# Editing a nanobody against a predicted phage head-tail adaptor

The target was an SPP1 family predicted phage head-tail adaptor from an unclassified Bosea.

Target sequence, possibly one domain of the protein: MLAAGTLFHTITIERETKTRTPSRGTVSAWTEIATTRAEVVKSSSADFTTGFGTAQQGTVIFRIRWREGLTTADRIVFNGRAHQIKEIAEIGRRVGLEIRAVALS

Starting nanobody, numbered sequentially along the chain: QVQLVESGGRLVQTGGSLRLSCAASGDTFSIELMGWFRQAPGKEREFVAAIDFRRRTTYYADSVAGRFTISRDNAKNTVALQMNSLKPEDTAIYYCAASVTADDLDDYDYWGQGTQVTVSS

This is the structural model for those sequences.
Amino acid sequence: MLAAGTLFHTITIERETKTRTPSRGTVSAWTEIATTRAEVVKSSSADFTTGFGTAQQGTVIFRIRWREGLTTADRIVFNGRAHQIKEIAEIGRRVGLEIRAVALS
Amino acid sequence: QVQLVESGGRLVQTGGSLRLSCAASGDTFSIELMGWFRQAPGKEREFVAAIDFRRRTTYYADSVAGRFTISRDNAKNTVALQMNSLKPEDTAIYYCAASVTADDLDDYDYWGQGTQVTVSS
Repeated sequence: MLAAGTLFHTITIERETKTRTPSRGTVSAWTEIATTRAEVVKSSSADFTTGFGTAQQGTVIFRIRWREGLTTADRIVFNGRAHQIKEIAEIGRRVGLEIRAVALS
Repeated sequence: QVQLVESGGRLVQTGGSLRLSCAASGDTFSIELMGWFRQAPGKEREFVAAIDFRRRTTYYADSVAGRFTISRDNAKNTVALQMNSLKPEDTAIYYCAASVTADDLDDYDYWGQGTQVTVSS
């Protein structure tokens, strides 16, 4: 459910590739694939653990307008902190996405 | 003619978090790449993270991937390094660097003077 006026926050969605430097080191590269408005729901309860695992400390629910192509290999940067996407659920028929994510660290 | 000034280095506990900032001034419109390096006593300076403004891509050394996040601040002339889950091994002087090209993550035109980060046990 994407209520009007709830998308107050801005998030960046990033996609990883692995790459090598000229110094022969391997680095993780994360490319911005979208910047979008989001509703942010902090502090998990069992209610937005959709299943089969244990709710983790630091779980955040992001709700955004629908977009295709997002996977759990992507991540969300919010307030300068990366969040690993754990689950993506469609809201309505292409209305939005509800994304359960956990802050990295 | 670009000047880089780091800030935010301090003493923190193992497991703690710290945010470094690097402010660029001067002819900053030519900068395509900004990054962070670190040097611990007795060791060579090593790559930590970089942000390529043109390709909108961030890069992380494997040793910090998942714990550190580089981002551009609202002012566009400032980049930040958010450091989480800090370990004693992260203790070093952290240097900001900038380049007019994004072709080489190891070769930068401009360097700051560094900010000390110390992670205690």

All structures and binding outcomes described here were computed, not measured.

## T58L, D104I and D106Q

The first variant edited T58 in the nanobody's CDR2 loop and D104 and D106 in CDR3. T58 had hydrogen-bonded to the backbone of target W30, D104 had grazed target P22, and D106 had hydrogen-bonded to target S23.

This variant ranked lower than the starting design, which remained the current lead. The model could not place it reliably on the target, so its contacts offered no explanation.

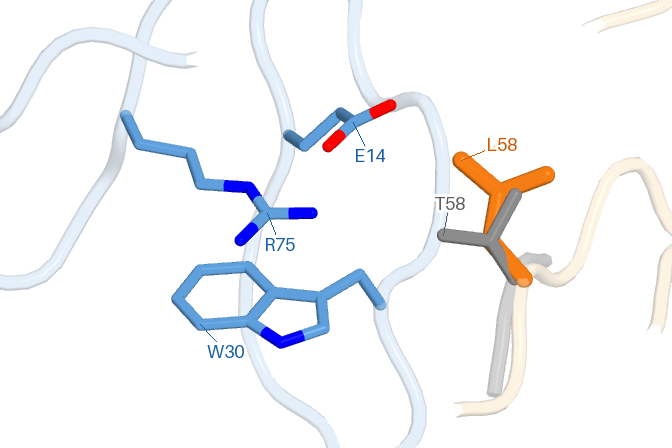
T58L, with the old side chain in gray, the new one in orange, and target E14, W30 and R75 in blue. Here and below, any dashes link polar atoms that lie close in one sampled model; the text counts only contacts that most of the models share.

## T58I

Isoleucine replaced T58, whose backbone had paired with that of target W30 in a strand. The edit was predicted to diminish binding and was dropped. No dependable pose emerged, but isoleucine keeps threonine's branching while trading its hydroxyl for a larger nonpolar group, so added bulk or lost polarity may have been responsible.

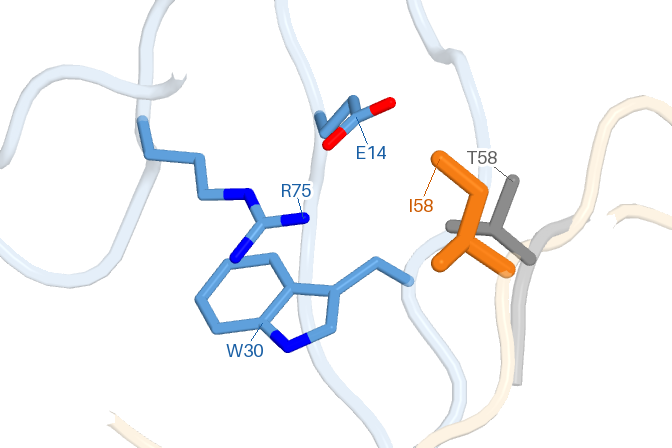
T58I beside target E14, W30 and R75.

## R56F, D104W and L105F

Aromatic residues went in at three binder positions. R56 had held target E32 through a backbone hydrogen bond, packing and a salt bridge. D104 had brushed target P22, and L105 had rested against target T21.

By the model, the variant was less likely to bind, and it was set aside with its pose unresolved. Phenylalanine cannot form a salt bridge, a plausible cost, though the CDR3 edits could also have contributed.

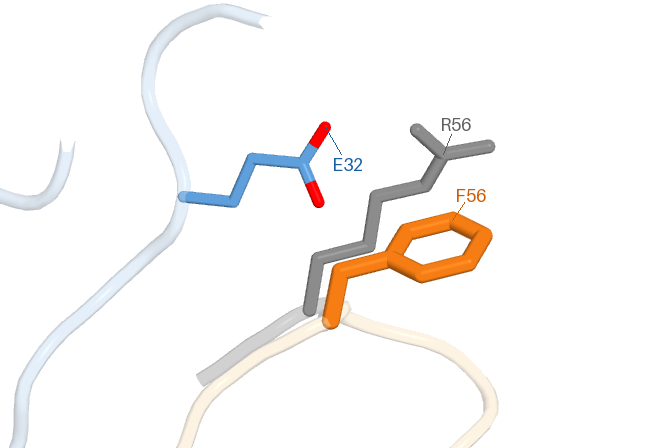
R56F next to target E32.

## T58S and D103A

This variant shortened T58, the partner of target W30, and removed the charge of D103, a CDR3 residue with no lasting target contact. It scored above the starting design and became the current lead.

S58 kept the backbone pairing with target W30 but lacked threonine's additional hydrogen bond to that backbone. A smaller polar side chain may have let the strands settle together more easily, although its effect could not be separated from that of D103A.

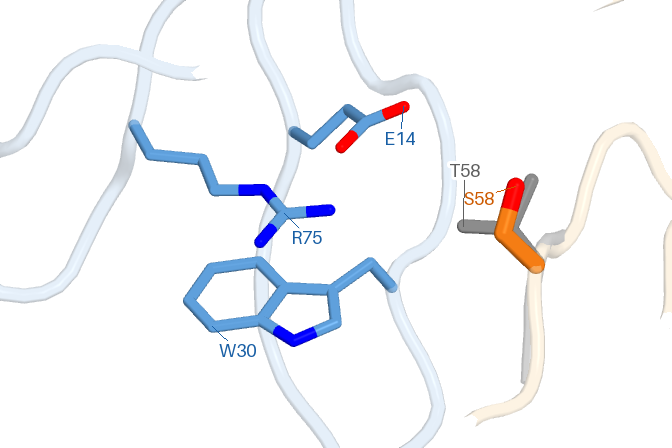
T58S with target E14, W30 and R75.

## D106E

Glutamate lengthened the acidic side chain of D106. In the current lead, that aspartate lay against target S23 and R24, with a hydrogen bond to the first and a salt bridge to the second.

Predicted binding was essentially unchanged, and D106 was retained. E106 kept the hydrogen bond and packing but lost the salt bridge, while binder S58 gained a hydrogen bond to the backbone of target W30. Either these changes offset each other or the salt bridge mattered little.

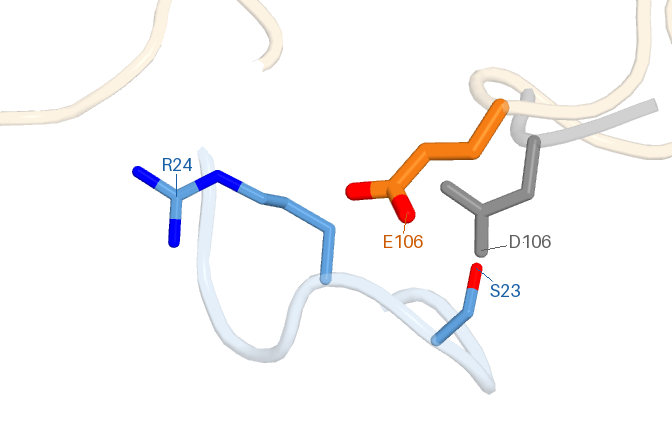
D106E near target S23 and R24.

## V100D, A103D and Y108M

None of these three CDR3 residues had touched the target consistently, and A103D restored the original aspartate. Together the edits were predicted to boost binding, and all were carried forward.

D100 and M108 made no persistent contact, and D103 only skimmed target P22. Elsewhere, binder Y59 gained target T21 and P22 while leaving V27, binder D62 reached target T26, and binder F47 lost target R24. An indirect effect through the shape of CDR3 was possible, but the edited residues' own contacts did not explain the gain.

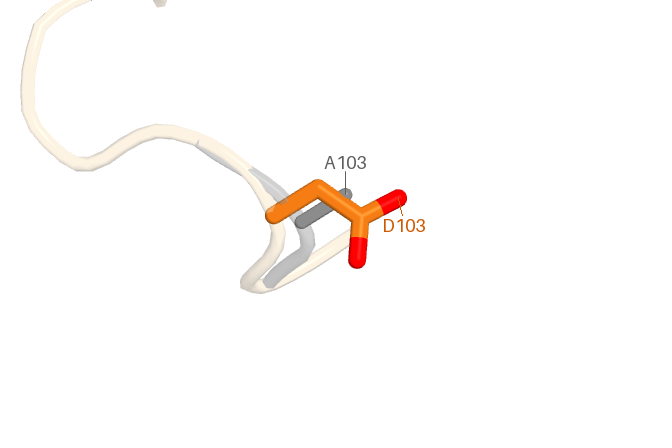
A103D, with no target residue close enough to be drawn.

## F53L, R56S and T57V

All three edits fell in CDR2. F53 had no regular target partner, R56 formed the salt bridge to target E32, and T57 both touched and hydrogen-bonded to target T31.

The variant ranked far lower than the current lead and was discarded. It had no trustworthy pose. Losing arginine's positive charge was a likely factor, though this combination did not isolate it.

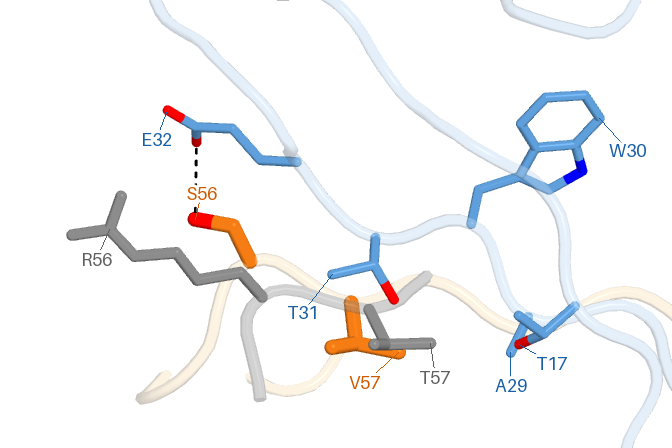
R56S and T57V facing target T17, A29, W30, T31 and E32.

## R56Y and S58T

Tyrosine replaced the arginine paired with target E32, while S58, bonded through its backbone to target W30, reverted to threonine. The variant was predicted to bind far worse, and neither edit was kept.

Its placement was uncertain. Threonine had been compatible with the starting interface, which made the loss of R56 the stronger suspect without clearing S58T.

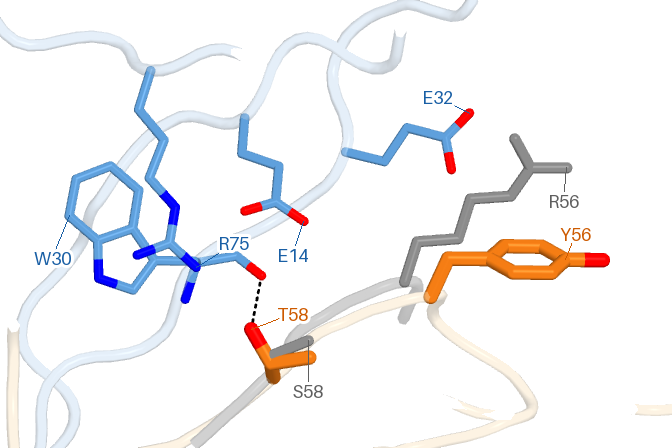
S58T and R56Y with target E14, W30, E32 and R75.

## T57I

This edit removed the hydroxyl of T57, which had leaned on target T31 and hydrogen-bonded to it. The variant ranked higher and took over as the current lead.

I57 stayed against target T31 without the hydrogen bond. Its larger nonpolar surface probably covered that part of the strand better, and, like threonine, isoleucine branches at the beta carbon, a shape that suits an extended backbone.

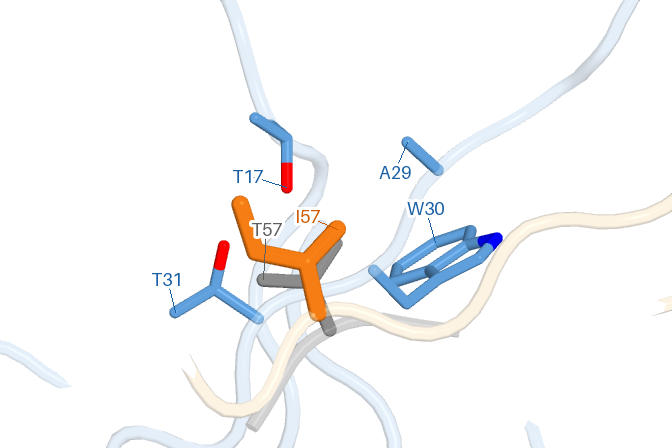
T57I alongside target T17, A29, W30 and T31.

## R56Y and Y59V

Two CDR2 residues changed: R56, which engaged target E32, and Y59, which lay across target T21, P22 and A29. The variant scored far below the current lead and was not kept.

No reliable complex was obtained. Tyrosine lacks arginine's charge and valine lacks a ring's reach, so both sets of contacts may have suffered.

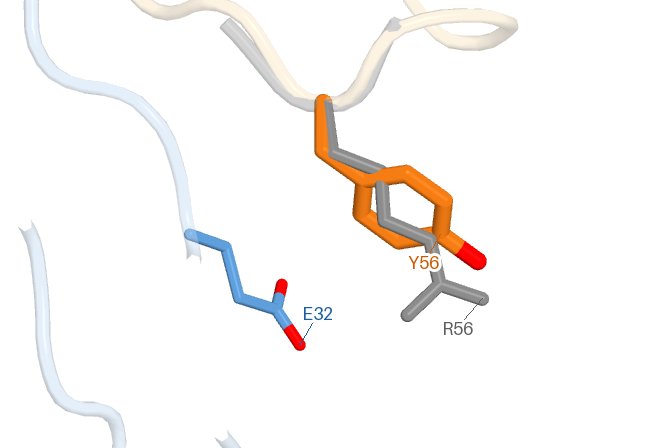
R56Y near target E32, with the variant laid onto the earlier design's pose.

## I57L and Y59F

These edits moved the branch point of I57, which touched target T31, and removed the hydroxyl of Y59, which touched target T21, P22 and A29. The model judged the variant far less likely to bind, so the current lead stood.

Without a credible pose, the cause stayed open. Beta branching at position 57, the tyrosine hydroxyl or both may have mattered, despite the chemical similarity of the replacements.

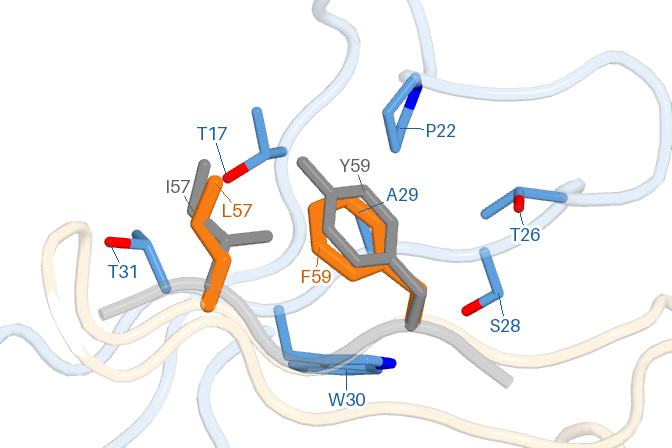
Y59F and I57L among target residues including P22, A29, W30 and T31.

## R56S

Here serine alone replaced R56, whose backbone and side chain had both engaged target E32. The edit was predicted to diminish binding sharply and was rejected.

S56 preserved the backbone hydrogen bond but lost the packing and the salt bridge. This suggested that backbone pairing was not enough without a long, positive side chain, consistent with the earlier variants that replaced R56.

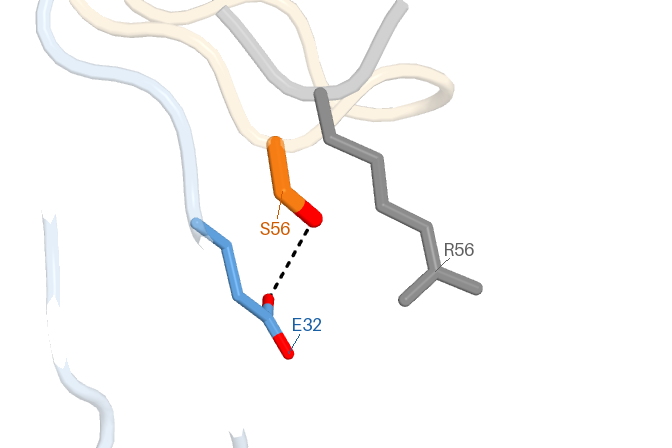
R56S opposite target E32.

## I57L, S58Y and L105V

Before these edits, I57 contacted target T31 and S58 paired with target W30. L105 sat against target P22 and S23, sharing a backbone hydrogen bond with P22.

The variant ranked far lower, leaving the current lead in place, and its binding geometry was undetermined. Tyrosine at position 58 may have crowded the paired strands, but I57L had also appeared in an earlier large drop, and L105V was never tested alone.

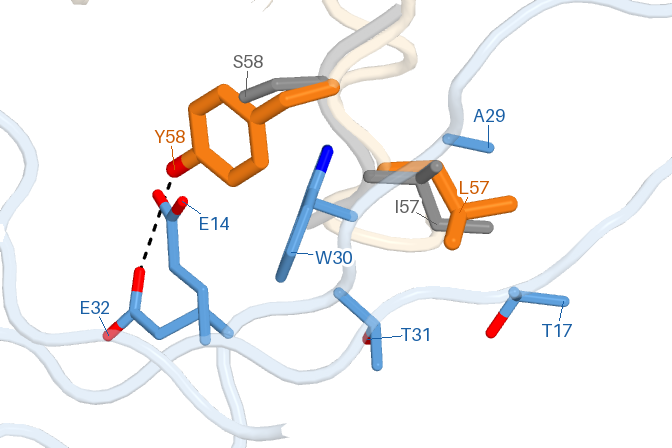
S58Y and I57L with target E14, T17, A29, W30, T31 and E32.

## S58P, D104I and D106P

Prolines replaced S58, the backbone partner of target W30, and D106, which hydrogen-bonded to target S23 and the backbone of target R24. Isoleucine replaced D104, at the fringe of target P22.

Binding was predicted to be far worse, and the edits were abandoned. The model found no convincing pose. Proline has no backbone amide hydrogen and fits strands poorly, so disrupted pairing at position 58 was one likely cause.

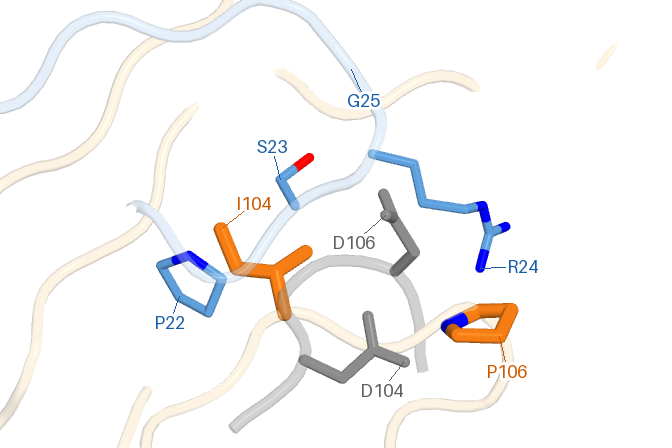
D106P and D104I near target P22, S23, R24 and G25, with the variant laid onto the earlier design's pose.

## D106Q

Neutral glutamine replaced D106, which had formed hydrogen bonds to target S23 and R24. The variant ranked about level with the current lead, so aspartate stayed.

Q106 rested against target R24 and made neither hydrogen bond. Together with D106E, this suggested that the exact polar contacts here contributed little.

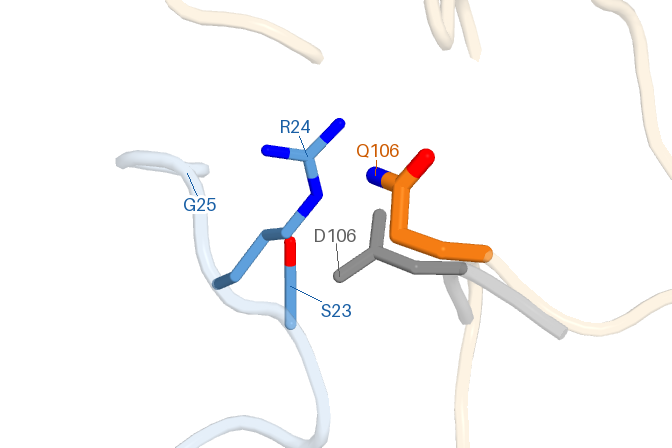
D106Q beside target S23, R24 and G25.

## R56F and Y59N

Phenylalanine replaced R56 opposite target E32, and asparagine replaced Y59 over target T21, P22 and A29. This variant scored far below the current lead and was dropped.

It could not be positioned with confidence. The missing salt bridge was again a probable cause, perhaps compounded by the loss of the tyrosine ring.

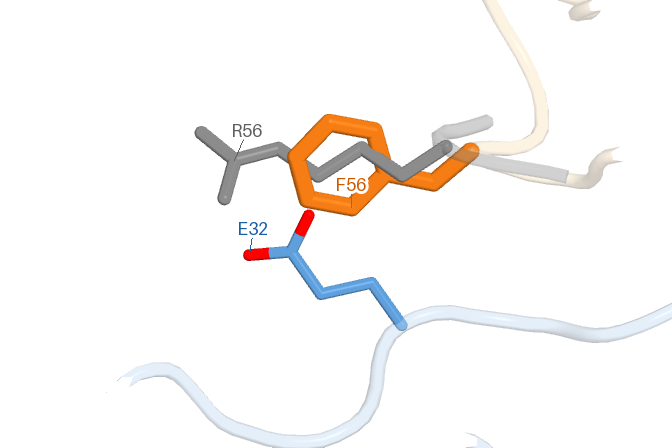
R56F by target E32, with the variant laid onto the earlier design's pose.

## The final design: T57I, T58S, V100D and Y108M

The best design overall was the one produced by T57I. It also carried T58S, V100D and Y108M, with position 103 back at its original aspartate. It ranked far higher than the starting nanobody, and its interface was predicted with moderate confidence.

Final sequence: QVQLVESGGRLVQTGGSLRLSCAASGDTFSIELMGWFRQAPGKEREFVAAIDFRRRISYYADSVAGRFTISRDNAKNTVALQMNSLKPEDTAIYYCAASDTADDLDDMDYWGQGTQVTVSS

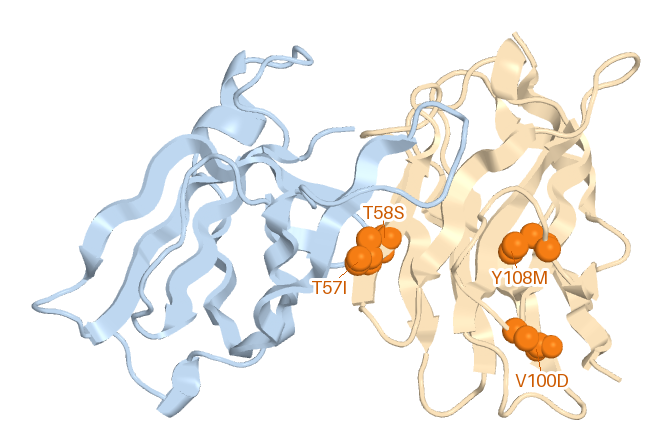
The whole final complex, with the target in pale blue, the binder in pale orange and the side chains that differ from the start as orange spheres.

## What the predictions favored

The modelled interface centered on binder residues 56 to 60, with the backbones of R56, S58 and Y60 pairing with target E32, W30 and S28, respectively. The clearest preferences, each isolated by a single edit, were arginine at 56 for the salt bridge to target E32 and nonpolar, beta-branched isoleucine at 57 against target T31. The predictions also favored a small polar residue at 58 and tyrosine at 59, although support for serine and tyrosine specifically came from combined edits.

In CDR3, L105 held the target loop at P22 and S23, while position 106 accepted aspartate, glutamate or glutamine about equally. D100 and M108 arrived in a higher-ranking variant, but neither had a demonstrated role. Binder framework residues added contacts that no edit probed, including F47 with target V27, T69 with target V77 and G80, and R67 and N84 with target S105.

The predictions argued against replacing R56 with serine or an aromatic residue, and against bulky side chains or proline at 58. Leucine at 57 and replacements of Y59 also warranted caution: every variant carrying them ranked far lower, though always alongside other edits.